Engineer: The chemical problem here is a surface that is greasy and charged at once. The target is the small ribosomal subunit protein bS6 from Chloroflexota. Its site has Trp43, Phe60, Leu89 and Trp93 for a binder to cover, but arginines such as Arg46, Arg87 and Arg92 sit among them, with Glu5 and Glu94 as well. A binder has to bury the nonpolar parts without leaving those charges unanswered. The binder is a nanobody, numbered sequentially along the chain shown.

Target sequence: MREYELTFIVSPSGEEDQLQATIERVSRLVAGVEGEVTDVQPWGRRRLAYPIRHQRDGYFVTLRLRCRAQATAEIERALGLTEEVLRHLLVRWEAA

Starting nanobody: EVQLVESGGGLVQAGGSLRLSCVASGITFGEPVIAWYRQPPGNERDWVATIRRDRTNYADSVKGRFTVSRDNAKNTLYLQMNSLEPEDTATYYCWDFVGDIWGQGTLVTVSS

Modelled complex:
Amino acid sequence: MREYELTFIVSPSGEEDQLQATIERVSRLVAGVEGEVTDVQPWGRRRLAYPIRHQRDGYFVTLRLRCRAQATAEIERALGLTEEVLRHLLVRWEAA
Amino acid sequence: EVQLVESGGGLVQAGGSLRLSCVASGITFGEPVIAWYRQPPGNERDWVATIRRDRTNYADSVKGRFTVSRDNAKNTLYLQMNSLEPEDTATYYCWDFVGDIWGQGTLVTVSS
Repeated sequence: MREYELTFIVSPSGEEDQLQATIERVSRLVAGVEGEVTDVQPWGRRRLAYPIRHQRDGYFVTLRLRCRAQATAEIERALGLTEEVLRHLLVRWEAA
Repeated sequence: EVQLVESGGGLVQAGGSLRLSCVASGITFGEPVIAWYRQPPGNERDWVATIRRDRTNYADSVKGRFTVSRDNAKNTLYLQMNSLEPEDTATYYCWDFVGDIWGQGTLVTVSS
């Protein structure tokens, strides 16, 4: 088991609770590969450097998660298929 | 237009140090997620380090030797590389997460 940091951008154009629903959906994806989300840090609505799928801003969220190294490819693949997730970055997490 | 330009690469002997720069235009480094990647000759591009706000993350292979910092007044991200090894030889790129923008790269060669 290794720890990872996942930062992703959620489309602002969905339903009122889309951010929270998306966080829960991503958490289920992690659980589906026997991983665990250990921390959630929403950092709010931020402007994008350029539009992604016609969105000029988005909700930024960083999760800390624990999973097997082999599971990271599946997590990234599933995030790429998650329509409301505009972009994601999964990296090794380490204590400051 | 968003552009990233890396510089500071060169030839250095093992055990030496080098500082890379990534200068951005068209974006502000205050809030973005910026990463350093490297592509060793004949290999795929590997993640090296990420800075988000004041948090930094490092690949295991560089932890303790490399440090990311930024100068918001100059809109510049730095990668300080110490205790360089021949395995650190690669073209180094900076990458903007939000824009999916890559720089052109700067070559670092570490000789034994």

What can be said about how the start sits on the target?

Analyst: Little in detail. Its modelled placement is too uncertain to assign contacts, so the first questions have to be judged from side-chain chemistry. Both the structures and the binding outcomes here come from computation, with interfaces generated by a model and then scored; none of it is measured. Whether any of these designs really binds is unknown.

Engineer: Start with the third binding loop, CDR3. The mutation is valine 98 to arginine, which replaces a small nonpolar side chain with a long, positively charged one. What is the prediction?

Analyst: It is predicted to weaken binding, so Val98 stays. The variant has no reliable placement either, so there are no contacts to compare. A plausible reason is that this position prefers a nonpolar side chain to a polar one.

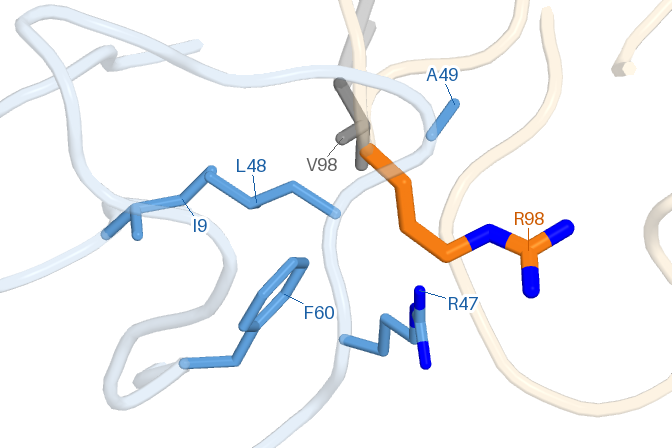
Close-up of valine 98 to arginine, with the old side chain in gray, the new one in orange and target residues including Arg47, Ala49 and Phe60 in blue. In every panel, a dashed line is a polar contact in that particular model; the text counts only contacts that most of the models share.

Engineer: The next trial pairs two mutations: threonine 50 to glutamate in CDR2 and phenylalanine 97 to histidine in CDR3. The old contacts are still unresolved. How does the pair fare?

Analyst: The pair scores below the working design, and neither mutation is kept. One adds a negative charge; the other exchanges a greasy ring for a smaller, more polar one. Losing that nonpolar ring may hurt, but the two changes came together, so the blame can't be divided.

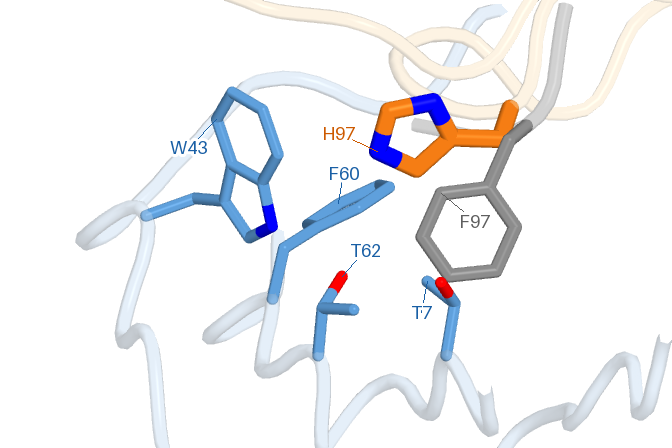
Close-up of phenylalanine 97 to histidine, with the old binder laid onto the new pose and the target's Thr7, Trp43, Phe60 and Thr62 drawn.

Engineer: Now two conservative changes in CDR3: aspartate 96 to glutamate, which keeps the charge on a longer side chain, and isoleucine 101 to leucine, which only reshapes a nonpolar one. Neither old residue has a contact that can be trusted. Does the pair matter?

Analyst: Yes, it is predicted to be deleterious, and the working design is unchanged. Charge and greasiness are both preserved, so simple chemistry doesn't explain the drop, and the contacts can't settle it.

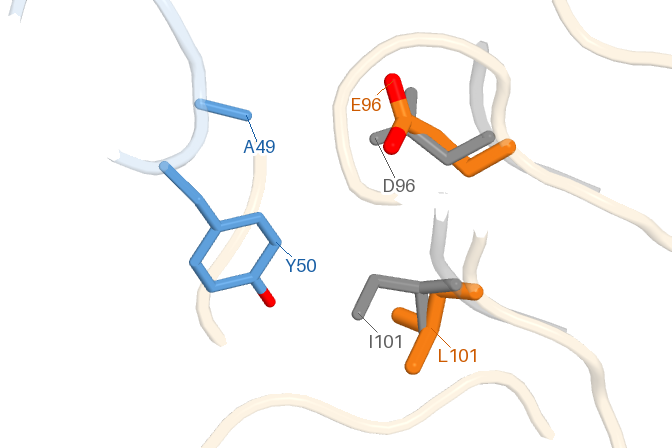
Close-up of aspartate 96 to glutamate and isoleucine 101 to leucine, with the target's Ala49 and Tyr50 drawn.

Engineer: In CDR2, take arginine 53 to tryptophan. A positive charge goes and a large aromatic ring arrives, again with no dependable view of what Arg53 touches. What happens?

Analyst: Predicted binding is essentially unchanged, and Arg53 is retained. The new residue has no assignable contacts. The result suggests that the arginine's charge isn't critical here, though it doesn't show why.

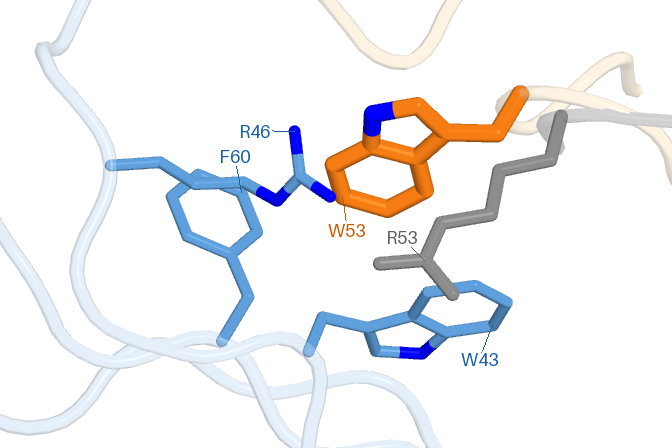
Close-up of arginine 53 to tryptophan, with the target's Trp43, Arg46 and Phe60 drawn.

Engineer: Further along CDR2, the mutation is tyrosine 58 to tryptophan, one aromatic for a larger one. The old contacts remain unclear. Is the extra size felt?

Analyst: Apparently not: the mutation is predicted to be about neutral, and Tyr58 remains. With no reliable contacts before or after, the most one can infer is that a bigger neutral ring brings nothing new to this position.

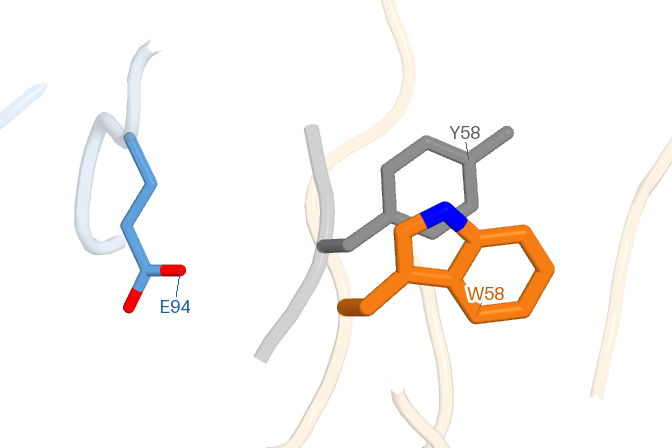
Close-up of tyrosine 58 to tryptophan, with the target's Glu94 drawn.

Engineer: Next door is asparagine 57 to leucine, also in CDR2. The sizes are similar, but a polar amide becomes a purely nonpolar side chain. Asn57 has no resolved partner yet. What is predicted?

Analyst: Predicted affinity is lower, so Asn57 stays. The likely reason is that leucine's side chain can't hydrogen-bond as an amide can, although no particular bond can be named from these uncertain placements.

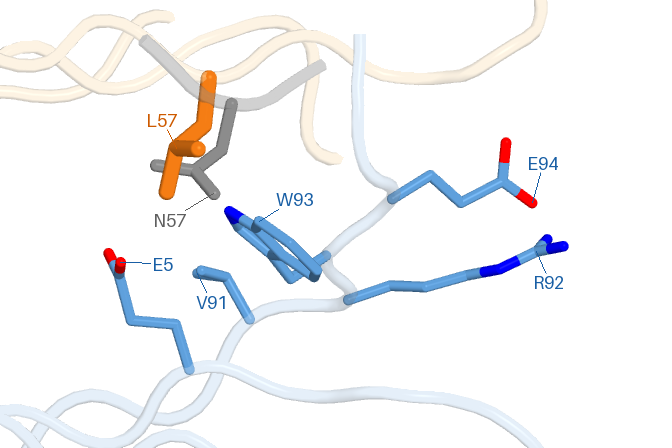
Close-up of asparagine 57 to leucine, with target residues including Glu5, Trp93 and Glu94 drawn.

Engineer: Another pair: arginine 52 to threonine in CDR2, removing a positive charge, and glycine 99 to tyrosine in CDR3, adding a bulky ring where there was no side chain. Contacts are still unknown on both sides. Where does it land?

Analyst: Below the working design, so both mutations are dropped. Lost charge at 52 or added bulk at 99 could each be responsible, and this trial can't separate them.

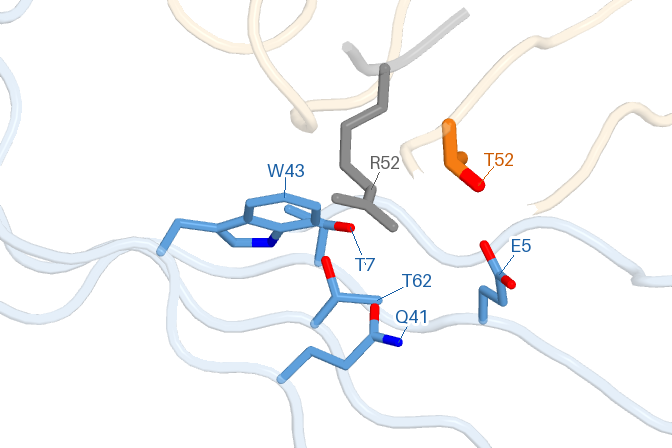
Close-up of arginine 52 to threonine, with target residues including Glu5, Gln41 and Trp43 drawn.

Engineer: Stay at that CDR3 position, but make it glycine 99 to aspartate, a small, negatively charged side chain. Gly99 has no reliable contact to lose. Does it help?

Analyst: It is predicted to be beneficial, and Asp99 is carried forward. The interface now resolves well enough to describe. The Asp99 side chain hydrogen-bonds to the backbone of the target's Ala49 and also rests against that residue. Glycine has no side chain to do either, which probably accounts for the gain.

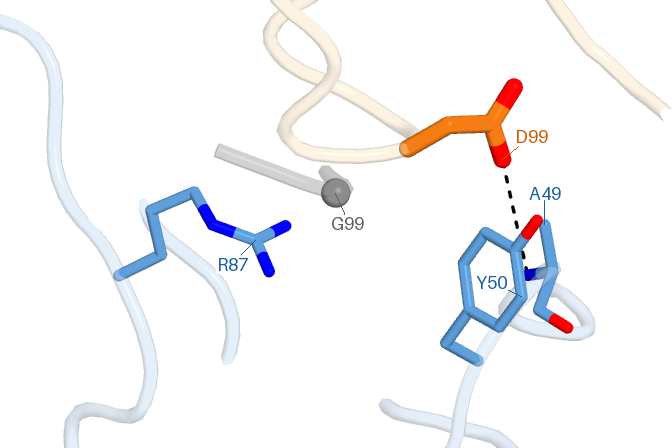
Close-up of glycine 99 to aspartate, with the target's Ala49, Tyr50 and Arg87 drawn.

Engineer: With contacts visible, consider arginine 55 to methionine in CDR2. In the working design, Arg55 forms a salt bridge with the target's Glu5, lies against its Trp93, and uses its side chain to hydrogen-bond to the backbone of Glu94. Can methionine stand in?

Analyst: It is predicted to weaken binding, and Arg55 is kept. The variant's own placement isn't reliable, so its new contacts are unknown. Methionine is long and flexible but uncharged, and it can't replace the arginine's salt bridge; that is the likely cost.

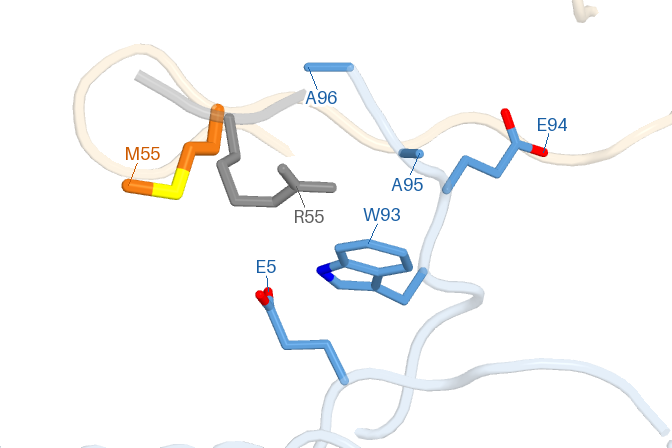
Close-up of arginine 55 to methionine, with the variant laid onto the earlier design's pose and target residues including Glu5, Trp93 and Glu94 drawn.

Engineer: The following trial makes arginine 55 to tyrosine together with aspartate 99 to glutamine. The first puts the Glu5, Trp93 and Glu94 contacts at stake; the second, the hydrogen bond and packing at the target's Ala49. What does the combination do?

Analyst: It scores far below the working design, and both old residues stay. No trustworthy contacts replace the old ones. Both mutations remove a charge, which may contribute, but their separate shares are unknown.

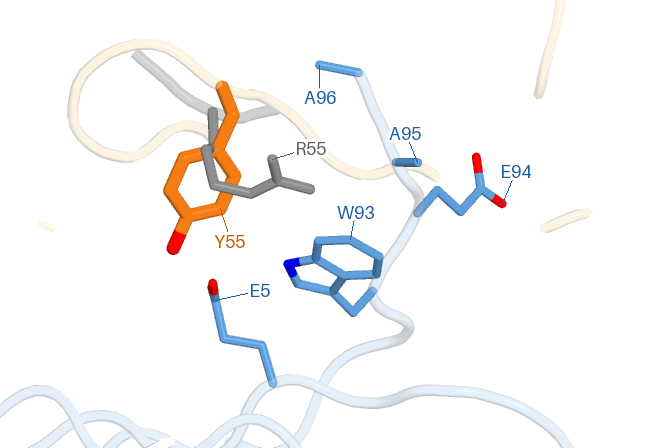
Close-up of arginine 55 to tyrosine, with the variant laid onto the earlier design's pose and target residues including Glu5, Trp93 and Glu94 drawn.

Engineer: Back to CDR3 for phenylalanine 97 to glycine. Phe97 is packed among the target's Thr7, Ile9, Phe60, Arg87, His88 and Leu89, and its backbone hydrogen-bonds to Arg87. How much depends on the ring?

Analyst: A great deal, it seems: predicted binding is greatly reduced, and Phe97 stays. Glycine leaves nothing to fill that largely nonpolar pocket, the probable cause of the loss. The variant's placement is too uncertain to say whether the backbone bond survives.

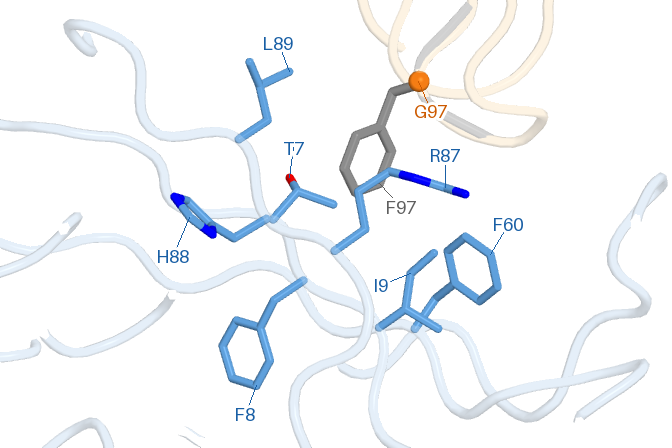
Close-up of phenylalanine 97 to glycine, with the variant laid onto the earlier design's pose and target residues including Ile9, Phe60 and Leu89 drawn.

Engineer: Now CDR1, with two mutations: glutamate 31 to phenylalanine and valine 33 to leucine. Glu31 forms a salt bridge with the target's Arg46, while Val33 packs against its Trp43. What is the outcome?

Analyst: The pair is predicted to strengthen binding by a large margin, and both mutations join the working design. Leu33 keeps Trp43 and adds the target's Thr7 and Leu89, whereas Phe31 has no lasting contact. Nearby, the binder's Pro32 now covers Trp43, and its Asn57 side chain hydrogen-bonds to Glu5. Leucine's larger nonpolar surface is a reasonable part of the explanation, but the trial doesn't isolate it from the change at 31.

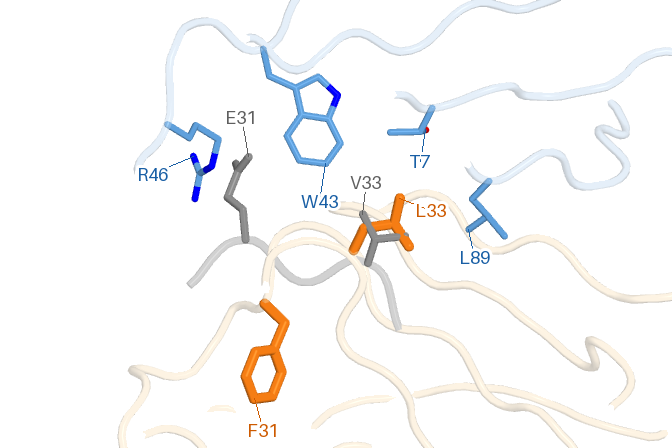
Close-up of glutamate 31 to phenylalanine and valine 33 to leucine, with the target's Thr7, Trp43, Arg46 and Leu89 drawn.

Engineer: Return to CDR2 for tyrosine 58 to arginine. Tyr58 only grazes the target's Arg92, and Glu94 is close by. Does a positive charge change the picture?

Analyst: It does; predicted binding is improved, and Arg58 is carried forward. Arg58 forms a salt bridge with the target's Glu94, and its backbone hydrogen-bonds to the same residue. The binder's Asn57 shifts from Val91 to Trp93 and gains a side-chain hydrogen bond to the backbone of Glu94. Lys63 of the binder gives up its own salt bridge with Glu94, but the binder's Asp60 no longer sits near that like charge. Opposite charges meeting at 58 are the likely source of the gain.

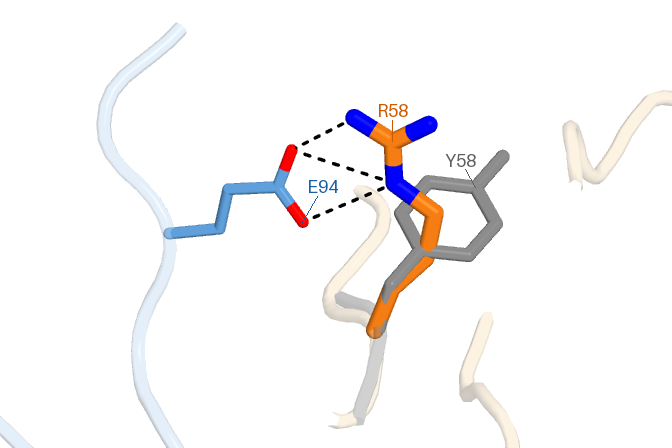
Close-up of tyrosine 58 to arginine, with the target's Glu94 drawn.

Engineer: In CDR1, try proline 32 to leucine. Pro32 rests on the target's Trp43. Does a more flexible nonpolar side chain do better or worse?

Analyst: Neither, to any clear degree: predicted affinity is about the same, and Pro32 is retained. Leu32 still covers Trp43 and also reaches the target's Arg46. Both residues are nonpolar and both keep the tryptophan covered, which fits the similar result.

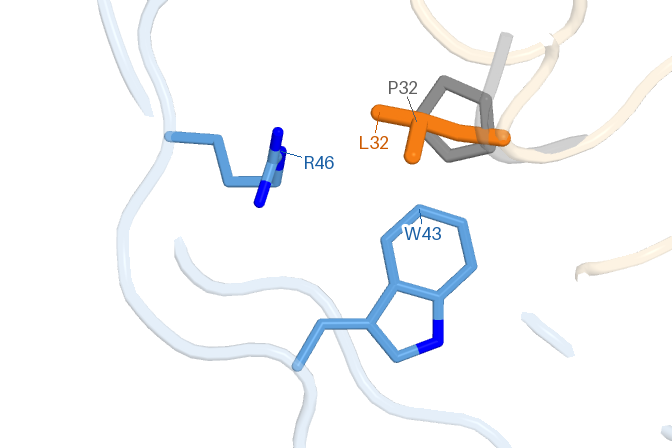
Close-up of proline 32 to leucine, with the target's Trp43 and Arg46 drawn.

Engineer: Arginine 55 to tyrosine can now be asked on its own. In the current working design Arg55 packs against the target's Trp93 and its side chain hydrogen-bonds to the backbone of Glu94; the earlier salt bridge with Glu5 is no longer listed. Is the ring enough?

Analyst: No. This mutation is predicted to be strongly deleterious, and Arg55 stays. Tyr55 still packs against Trp93 but lacks the hydrogen bond to Glu94, and the binder's Lys63 loses its packing there too. Keeping the aromatic contact evidently doesn't compensate for the lost polar one.

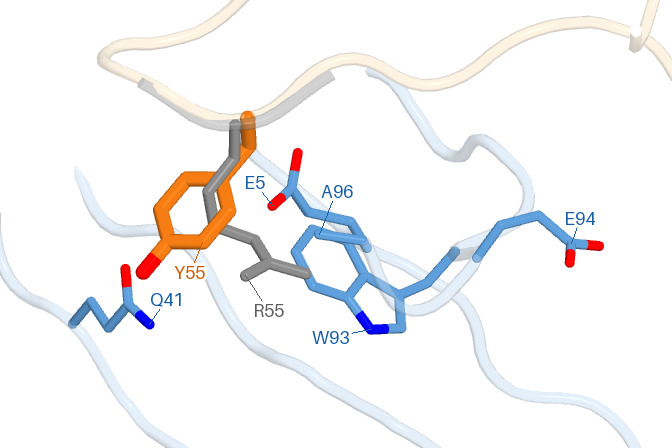
Close-up of arginine 55 to tyrosine, with target residues including Glu5, Trp93 and Glu94 drawn.

Engineer: And arginine 55 to proline, with the same Trp93 and Glu94 contacts at stake? This side chain is short, nonpolar and rigid.

Analyst: Predicted binding falls sharply, so the arginine remains. Pro55 makes no lasting contact with the target. The disturbance spreads: Asn57 loses its packing on Arg92 and its bond to the Glu94 backbone, and Arg58 loses its backbone bond to Glu94. Proline can't supply the arginine's polar contact, and its rigidity may upset the neighboring loop.

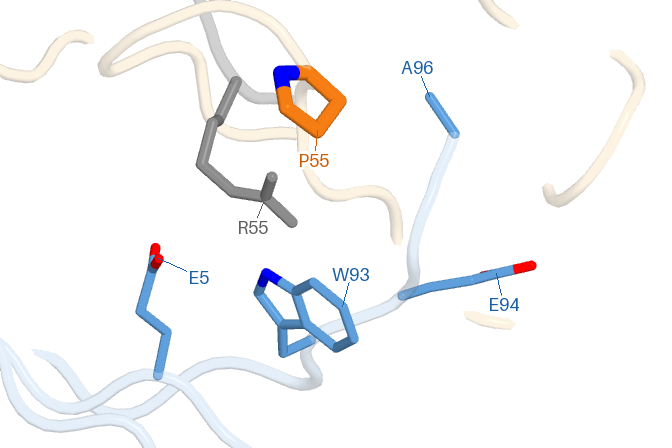
Close-up of arginine 55 to proline, with the target's Glu5, Trp93, Glu94 and Ala96 drawn.

Engineer: A pair across two loops: arginine 53 to glycine in CDR2 and valine 98 to asparagine in CDR3. Arg53 has no lasting target contact. Val98 packs on the target's Trp43 and Phe60, and its backbone hydrogen-bonds to Arg87. What follows?

Analyst: The pair scores below the working design, and neither mutation is kept. Asn98 holds on to Phe60 and the backbone bond but loses Trp43. The binder's Pro32 and Leu33 also come away from that tryptophan. A polar side chain is probably a poorer match for Trp43, though glycine 53 could contribute as well.

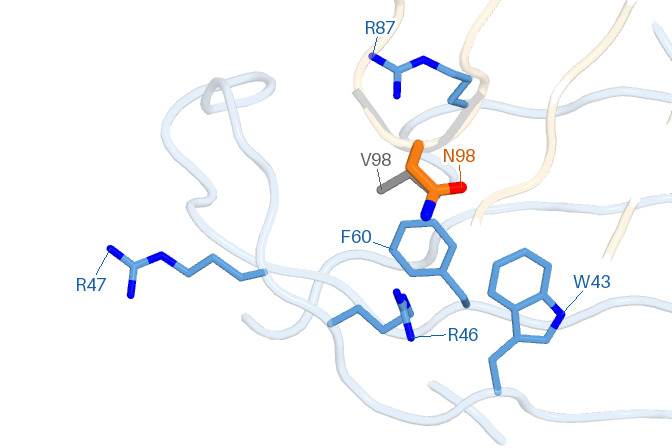
Close-up of valine 98 to asparagine, with target residues including Trp43, Phe60 and Arg87 drawn.

Engineer: One more pair: asparagine 57 to leucine and phenylalanine 97 to methionine. Asn57 bonds to the target's Glu5 and to the backbone of Glu94, and packs on Arg92 and Trp93. Phe97 fills the pocket around Phe60 and Leu89 and keeps its backbone bond to Arg87. Can two nonpolar replacements hold this together?

Analyst: The prediction says no, by a wide margin, and both old residues stay. The variant has no dependable placement. Leucine gives up the amide's hydrogen bonds, and methionine is nonpolar but lacks the aromatic ring. Either loss could matter, and their shares can't be separated.

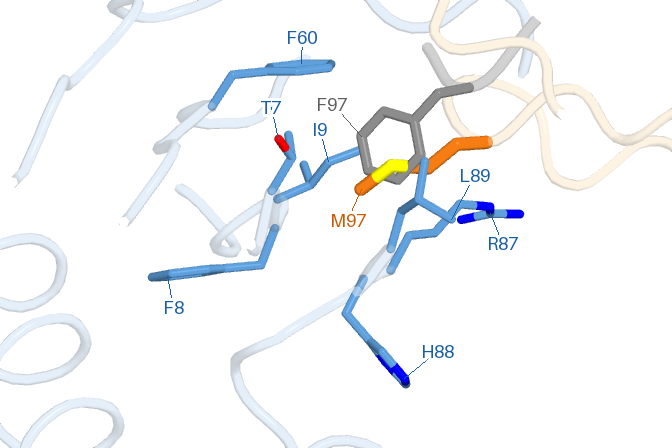
Close-up of phenylalanine 97 to methionine, with target residues including Ile9, Phe60 and Leu89 drawn.

Engineer: Which design stands as the overall best?

Analyst: The one reached with tyrosine 58 to arginine. It carries Asp99, Phe31, Leu33 and Arg58, and is predicted to bind far better than the start, through an interface that is now modelled with confidence.

Final nanobody: EVQLVESGGGLVQAGGSLRLSCVASGITFGFPLIAWYRQPPGNERDWVATIRRDRTNRADSVKGRFTVSRDNAKNTLYLQMNSLEPEDTATYYCWDFVDDIWGQGTLVTVSS

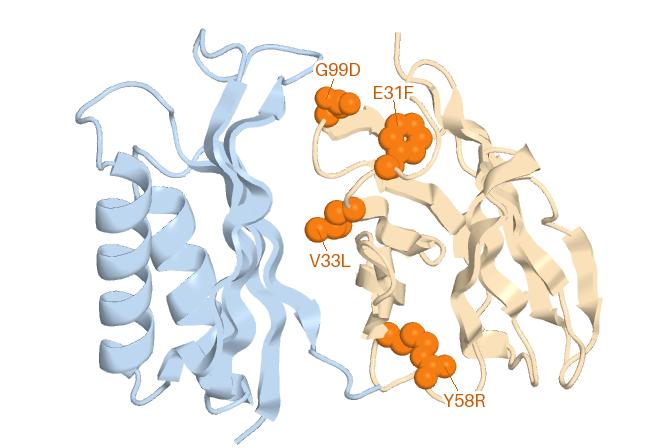
The whole final complex, with the target in pale blue, the binder in pale orange and the side chains that differ from the start shown as orange spheres.

Engineer: What, then, does this target want from a binder?

Analyst: The predictions favor a greasy center with matched charges around it. At the center, position 97 calls for a large aromatic: glycine alone is very costly, and histidine and methionine also fare badly, though each was tried with another mutation. Position 98 favors a nonpolar residue against Trp43 and Phe60; arginine alone weakens the prediction, and asparagine does so in a pair. Leucine at 33 covers Trp43, Thr7 and Leu89, but its benefit is tied to phenylalanine 31. At 32, proline and leucine serve about equally.

Toward Glu94, the predictions favor arginine at 55, where methionine, tyrosine and proline all lose, and arginine at 58, where a larger neutral ring gains nothing. Between them, an amide at 57 suits Glu5 and the Glu94 backbone; leucine there is unfavorable even by itself. At 99, a short acidic side chain that reaches the Ala49 backbone improves on glycine.

Other contacts fit the same pattern but are less tested. The binder's Arg52 pairs with Glu5, Asp100 with Arg87, and Asp60 with Arg2 and Arg92. Of these, only Arg52 was changed, and only alongside another mutation.

What to avoid is polarity facing Trp43, a missing ring at 97, and uncharged substitutes for Arg55. Packing alone isn't enough here: tyrosine 55 keeps its hold on Trp93 and still falls far behind.